The target is a phage tail assembly protein from Enterobacteriaceae.

Target sequence: MNKENVVTLDKPVVRGEQIIDQVTLMKPTAGTLRGVSLAAVANAEVDALIKVLPRMTAPMLTEQELAALELPDLVALAGKVVGFLSPSSAQ

Starting antibody Fv, numbered sequentially along each chain: VH: EVQLLESGGGLVQPGGSLRLSCAASGISLSDDGRMYWVRQAPGKGLEWIGSIRTGAVSTTYYADSAKGRFTISRDNSKNTLYLQMNSLRAEDTAVYYCARGRPGSELFFGLWGQGTLVTVSS VL: DIQMTQSPSSLSASVGDRVTITCQASESVKYNLLAWYQQKPGKAPKLLIYRASNLQSGVPSRFSGSGSGTDFTLTISSLQPEDFATYYCQQVDIDNGLRSTFGGGTKVEIK

Structure prediction before any mutation:
Amino acid sequence: MNKENVVTLDKPVVRGEQIIDQVTLMKPTAGTLRGVSLAAVANAEVDALIKVLPRMTAPMLTEQELAALELPDLVALAGKVVGFLSPSSAQ
Amino acid sequence: EVQLLESGGGLVQPGGSLRLSCAASGISLSDDGRMYWVRQAPGKGLEWIGSIRTGAVSTTYYADSAKGRFTISRDNSKNTLYLQMNSLRAEDTAVYYCARGRPGSELFFGLWGQGTLVTVSS
Amino acid sequence: DIQMTQSPSSLSASVGDRVTITCQASESVKYNLLAWYQQKPGKAPKLLIYRASNLQSGVPSRFSGSGSGTDFTLTISSLQPEDFATYYCQQVDIDNGLRSTFGGGTKVEIK
């Protein structure tokens, strides 16, 4: 996995006995964004991020789990998503 | 091979200041994860001092004994973690360790440096 | 902060003995976020057990952890000469900024 696409969560996601304190963001394709406004994702709109991030996180975070994130964790994830949309972004 | 090496310890008078360094090798502090400071007074147990999340969004947390006096920071260009200690007291005398969260469960301290001694005394 | 009370503070045992060390938390440790560390004289601590019962890579299988809630146990099933050390438990408070506290330590001496 590319270490540059890892986000460490300040407040880990708890899922039964599983504790998720890091997620890897997978590089999106056009299929990843299907049904979600590209402009909304590019502007880091919360509703768009919540819909797209389950398709891009490993381990997968659900929409419910993403809606419960504290703001610093959401901002960290958003930065990675928006970074993938930059034409000059290096991978 | 991954290593953490603390430095900057020494003798300081009460009320003084000291900055400890933790140089990382074999890992990059710009990679997402967690770093920690832990201290151990001579002949005593371990005490967590604070933590910093590494990566794009840095957040820090401190033990009550450190709040307002100690500051954790890092310099990615030097691959180094810092502990700035101000208003030092005799009870701050300890070996100070830096630690890195273990891969796969960053909440626990998987890699430790060898420590640097701080002595606070007149 | 959650206080960790470790017992005994010290013990002496023979090679081959089963050794049990306990930690008691002042409040329930949520999600069993408790670790055990070994520290030999003059050395940094070494992680043995994380999340109450998971053995860290490279740690001999004679070490095991158990417990939940407020009561946790480290067991060494057959004590070896290299197990002479001080052992510490550590809790992580997931709902309070990941603040952490350690137990007071248990010194294990080989007879």

All structures and binding effects here are computed rather than measured, so they may be mistaken.

What does light-chain D95L do to the starting design?

Prediction: It is expected to be a weaker binder. D95, in CDR-L3, only grazes target K11, but leucine may forfeit an attraction between their opposite charges. The new pose is too uncertain to confirm this.

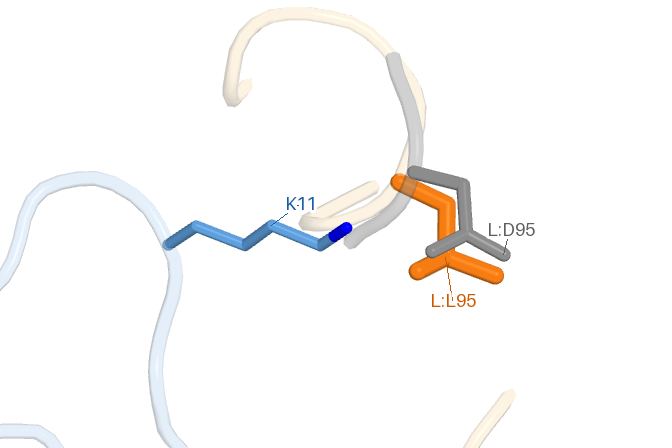
Light-chain D95L beside target K11, with the old side chain gray, the new one orange and the target's residues blue. The close-ups each come from a single predicted structure, whose polar contacts are dashed; the text follows the consensus of the predictions, so the two can differ.

How does heavy-chain R34T fare?

Prediction: Predicted binding is much weaker. In CDR-H1, R34 rests against target T8 and hydrogen-bonds to the backbone of target L9. Threonine is probably too short to do the same, though the design cannot be placed reliably.

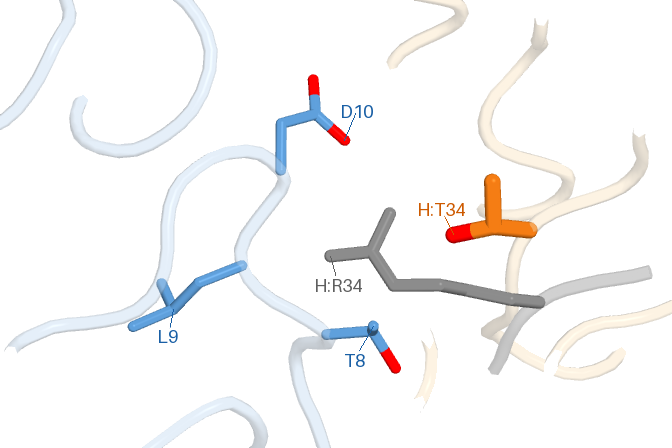
Heavy-chain R34T with target T8, L9 and D10.

What about light-chain D95G?

Prediction: This change is predicted to diminish binding. No dependable pose emerges, but with both glycine and leucine falling short, the missing charge near target K11 is a likelier cause than size.

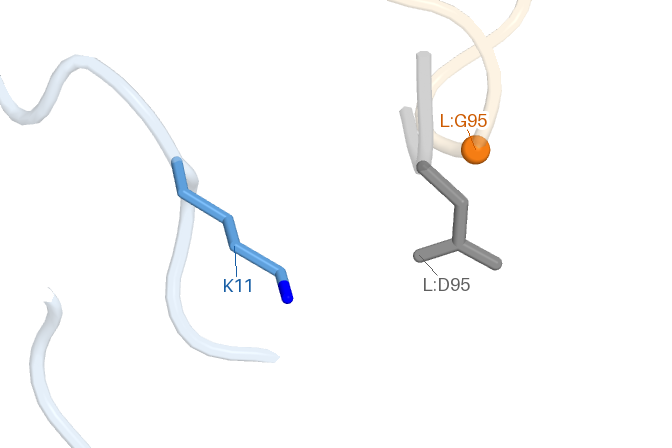
Light-chain D95G near target K11.

What happens with heavy-chain D32M?

Prediction: A weaker binder is expected. D32, in CDR-H1, lies against target V6 and V7 and makes hydrogen bonds involving backbone atoms with target T8 and Q22. Methionine's placement is unclear, but its longer, nonpolar side chain may disrupt this network.

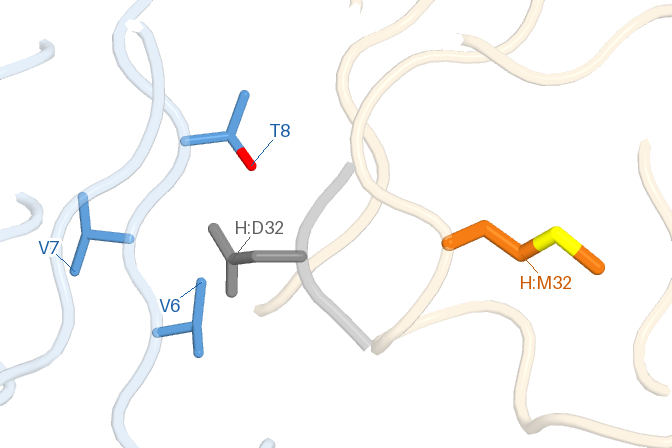
Heavy-chain D32M laid onto the earlier design's pose, with target V6, V7 and T8.

How does light-chain L98Y compare?

Prediction: Predicted binding is weaker. L98, in CDR-L3, brushes target D10 and P12. Tyrosine might crowd that loop, although there is no trustworthy pose to check.

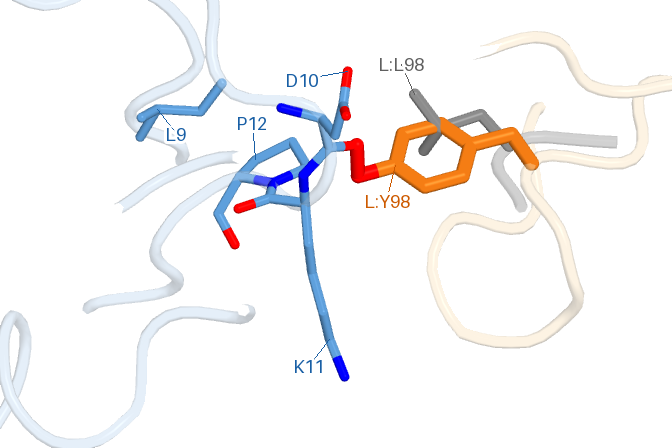
Light-chain L98Y beside target L9 through P12.

What is the effect of heavy-chain R53Q?

Prediction: It is predicted to diminish binding sharply. From CDR-H2, R53 forms salt bridges with target D10 and D73 and hydrogen-bonds to the backbone of target T8. The new contacts are uncertain, but neutral glutamine cannot form salt bridges, which likely explains the drop.

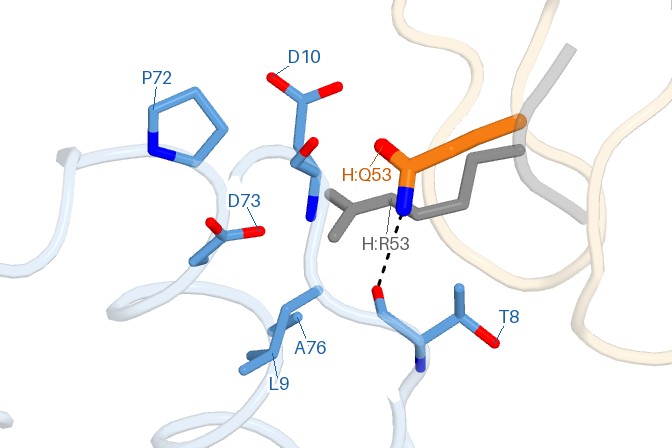
Heavy-chain R53Q among target T8, L9, D10, P72, D73 and A76.

What does light-chain S53N do?

Prediction: Predicted binding is about the same. Neither side chain keeps a steady contact with the target from this CDR-L2 position, and serine stays.

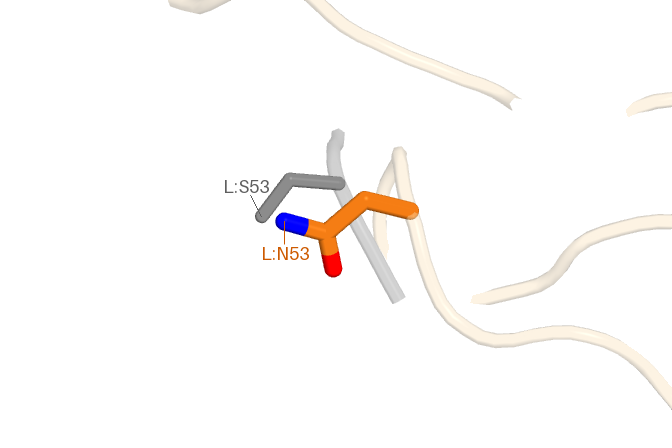
Light-chain S53N, with no target residue close enough to draw.

How does light-chain L98P fare?

Prediction: Binding is expected to be largely unchanged. Proline still grazes target D10 but no longer P12, while heavy-chain E106 gains contact with target T8 and a hydrogen bond to target Q22. Leucine thus seems dispensable, provided its replacement fits. The starting design remains the running best.

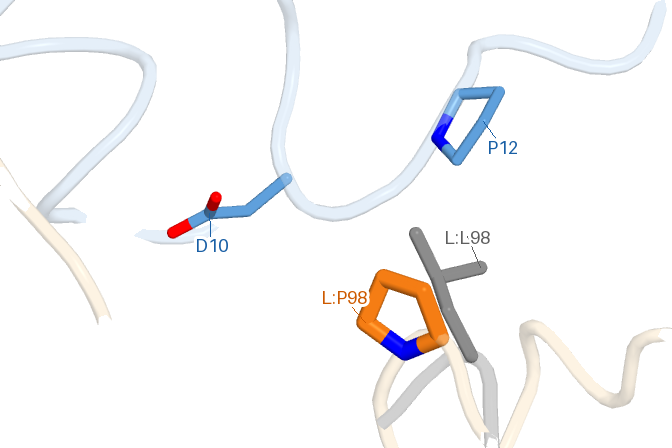
Light-chain L98P near target D10 and P12.

What comes of heavy-chain G33N?

Prediction: The design is expected to be a weaker binder. G33, in CDR-H1, hydrogen-bonds through its backbone to target T8. Asparagine may disturb that bond without offering anything in return, but its pose is unresolved.

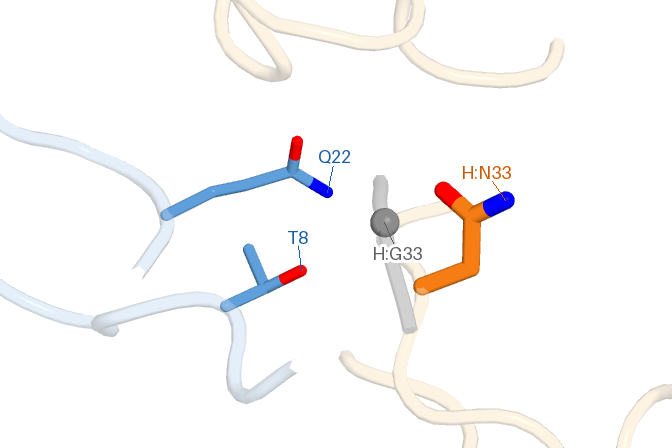
Heavy-chain G33N with target T8 and Q22.

What about heavy-chain D31Y?

Prediction: Predicted binding holds about level. Tyrosine keeps this CDR-H1 position's contact with target K3 and also reaches target E4. The extra contact brings no evident benefit, and the change is not kept.

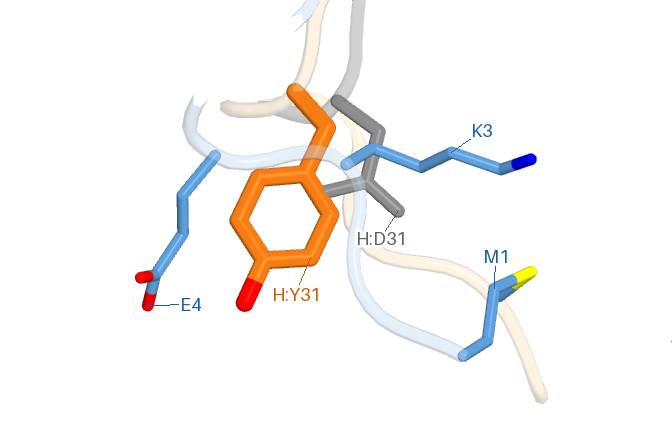
Heavy-chain D31Y beside target M1, K3 and E4.

What happens with heavy-chain E106Q?

Prediction: It is predicted to boost binding greatly, and this design becomes the running best. In CDR-H3, glutamine keeps the backbone hydrogen bond to target D21 and the contact with target Q22, and now touches target T8. Light-chain L98 also settles against target D10. Glutamine is about glutamate's size but uncharged, so relief from repulsion by the acidic D21 is a plausible reason.

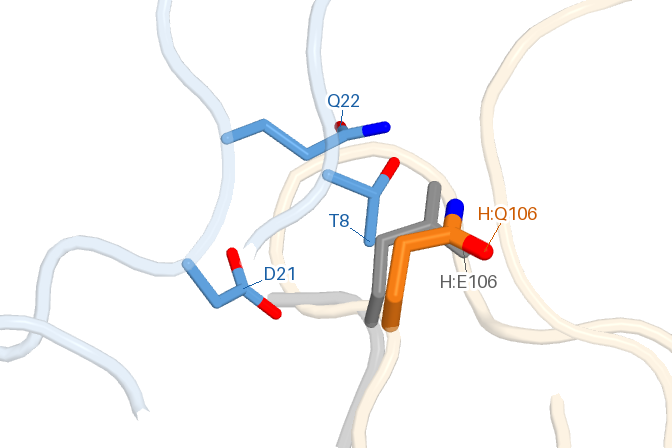
Heavy-chain E106Q with target T8, D21 and Q22.

How does light-chain R51G affect this running best?

Prediction: Predicted binding is weaker. R51, in CDR-L2, hydrogen-bonds to the backbone of target E17 and leans on target I19. Glycine has no side chain to reach either, which probably accounts for the decline.

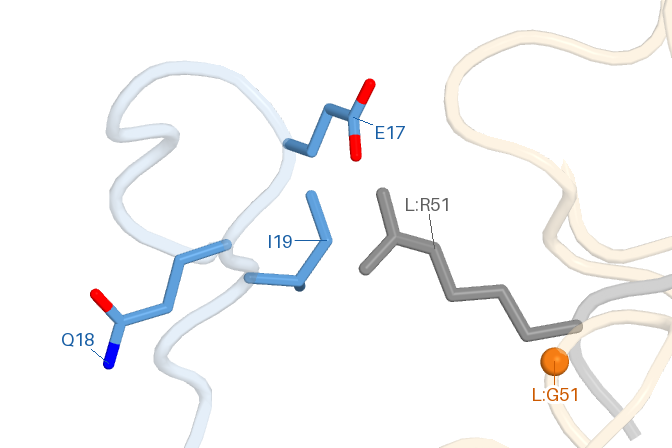
Light-chain R51G near target E17, Q18 and I19.

What does heavy-chain Q106L do?

Prediction: This design is expected to be a weaker binder. Leucine preserves the backbone hydrogen bond to target D21 and lies against target T8, D21 and Q22, so lost contacts do not explain the result. A hydrocarbon side chain may suit these polar neighbors less well than an amide.

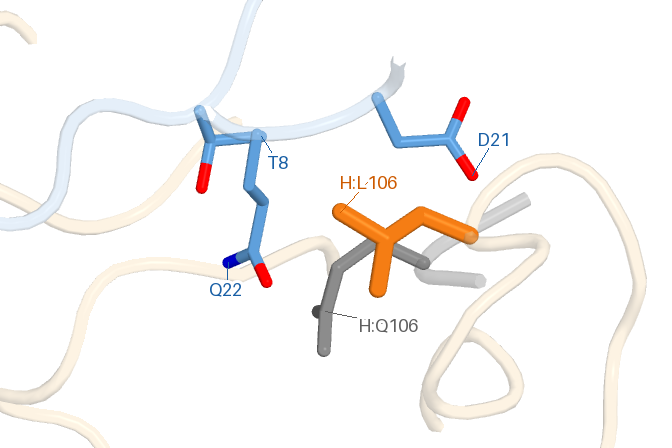
Heavy-chain Q106L beside target T8, D21 and Q22.

How does heavy-chain G33F compare?

Prediction: Predicted binding is stronger, and G33F joins E106Q in the running best. Phenylalanine only skims target T8 and Q22. Glycine's backbone hydrogen bond to T8 disappears, but heavy-chain D32 gains one. Elsewhere in the heavy chain, V57 meets target P72, Q106 shifts its packing from target T8 to D21, and R53 loses packing with target D10 and a hydrogen bond to the P72 backbone. Since asparagine has the opposite outcome, phenylalanine may favor a particular loop arrangement, though these mixed contacts do not settle why.

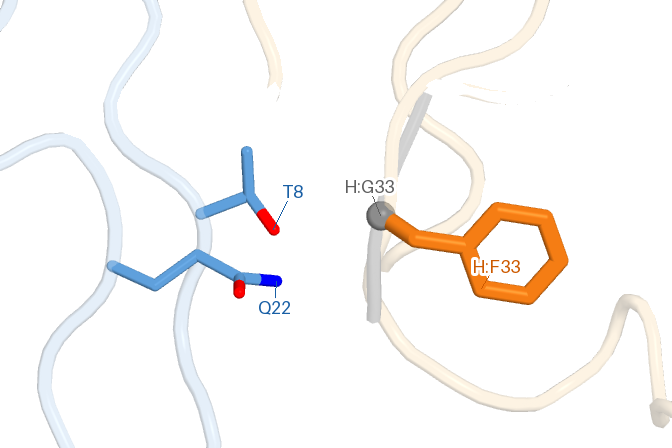
Heavy-chain G33F with target T8 and Q22.

What is the effect of heavy-chain Q106K?

Prediction: The change is predicted to diminish binding. Lysine keeps the backbone bond to target D21 and adds hydrogen bonds to target T8 and Q22, while heavy-chain R53 regains its bond to target P72. However, heavy-chain D32 loses its backbone bond to Q22, and heavy-chain V57 and T59 lose packing with target P72 and D10, respectively. The longer, charged side chain may gain its bonds at the expense of the surrounding fit.

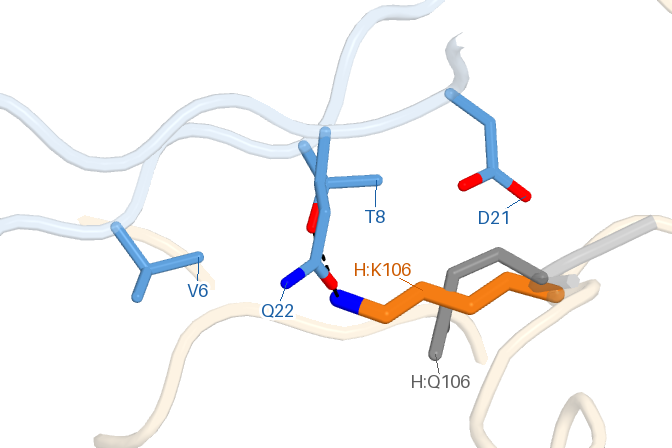
Heavy-chain Q106K among target V6, T8, D21 and Q22.

What comes of heavy-chain S105I?

Prediction: A stronger binder is expected, and S105I is carried into the running best. Serine, in CDR-H3, hardly reaches target D21, whereas isoleucine sits against target I19. Pairing these hydrophobic side chains likely outweighs the lost contact between heavy-chain V57 and target P72.

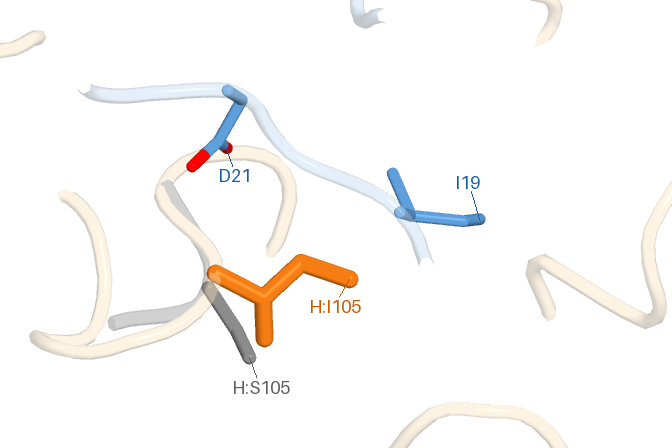
Heavy-chain S105I near target I19 and D21.

How does light-chain I94F fare?

Prediction: Predicted binding is weaker. I94, in CDR-L3, rests on target P12, and phenylalanine extends to target K11 and V14 as well. Contacts shift elsewhere too: notably, heavy-chain R34 trades a salt bridge with target D10 for a hydrogen bond to its backbone, and heavy-chain D32 leaves target V6. The larger ring may nudge more valuable interactions out of place.

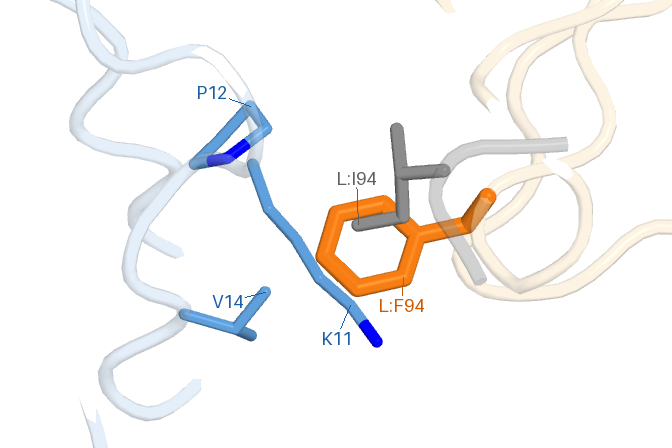
Light-chain I94F beside target K11, P12 and V14.

What happens with heavy-chain Q106G?

Prediction: It is predicted to diminish binding. The backbone hydrogen bond to target D21 survives, but packing against target D21 and Q22 is gone. Among other shifts, heavy-chain R34 moves its salt bridge from target D10 to D21, and light-chain D95 loses one with target K11. The backbone bond alone appears unable to replace glutamine's contribution.

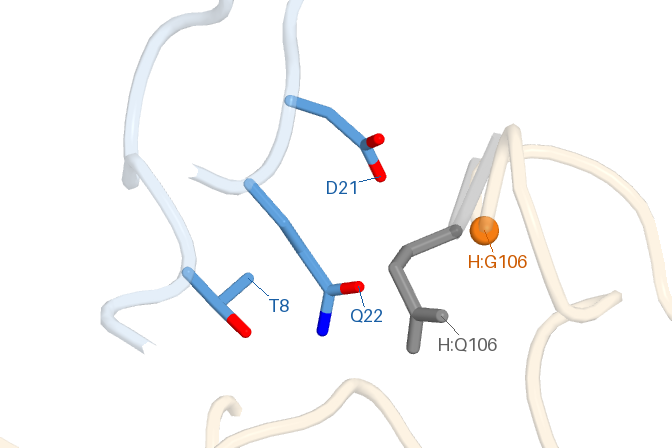
Heavy-chain Q106G with target T8, D21 and Q22.

The best design overall carries heavy-chain G33F+S105I+E106Q. It is expected to be a much stronger binder than the start, with moderate confidence in its modelled interface.

Final sequence: VH: EVQLLESGGGLVQPGGSLRLSCAASGISLSDDFRMYWVRQAPGKGLEWIGSIRTGAVSTTYYADSAKGRFTISRDNSKNTLYLQMNSLRAEDTAVYYCARGRPGIQLFFGLWGQGTLVTVSS VL: DIQMTQSPSSLSASVGDRVTITCQASESVKYNLLAWYQQKPGKAPKLLIYRASNLQSGVPSRFSGSGSGTDFTLTISSLQPEDFATYYCQQVDIDNGLRSTFGGGTKVEIK

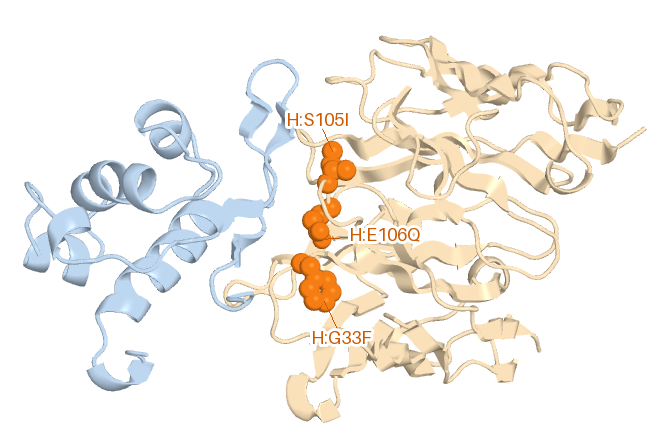
The whole final complex, with the target pale blue, the binder pale orange and side chains that differ from the start as orange spheres.

The predictions favor a binder that holds the target's V6 to D10 stretch with a polar network. Heavy-chain R34 and R53 appear most important, offering long, positive side chains to target D10 and, for R53, D73. Heavy-chain D32 supplies a short hydrogen-bond acceptor at target T8, while heavy-chain T59 and Y61 offer hydroxyls to target D10. On the light chain, acidic D95 is favored opposite target K11, and R51 for its reach to target E17 and I19.

Around that network, the predictions favor neutral, polar glutamine at heavy-chain 106, hydrophobic isoleucine at heavy-chain 105 against target I19, and phenylalanine at heavy-chain 33. They argue against shortening the contacting arginines, replacing heavy-chain D32 or light-chain D95 with nonpolar residues, putting aromatic rings at light-chain 94 or 98, and using asparagine at heavy-chain 33 or a charged residue, leucine or glycine at heavy-chain 106.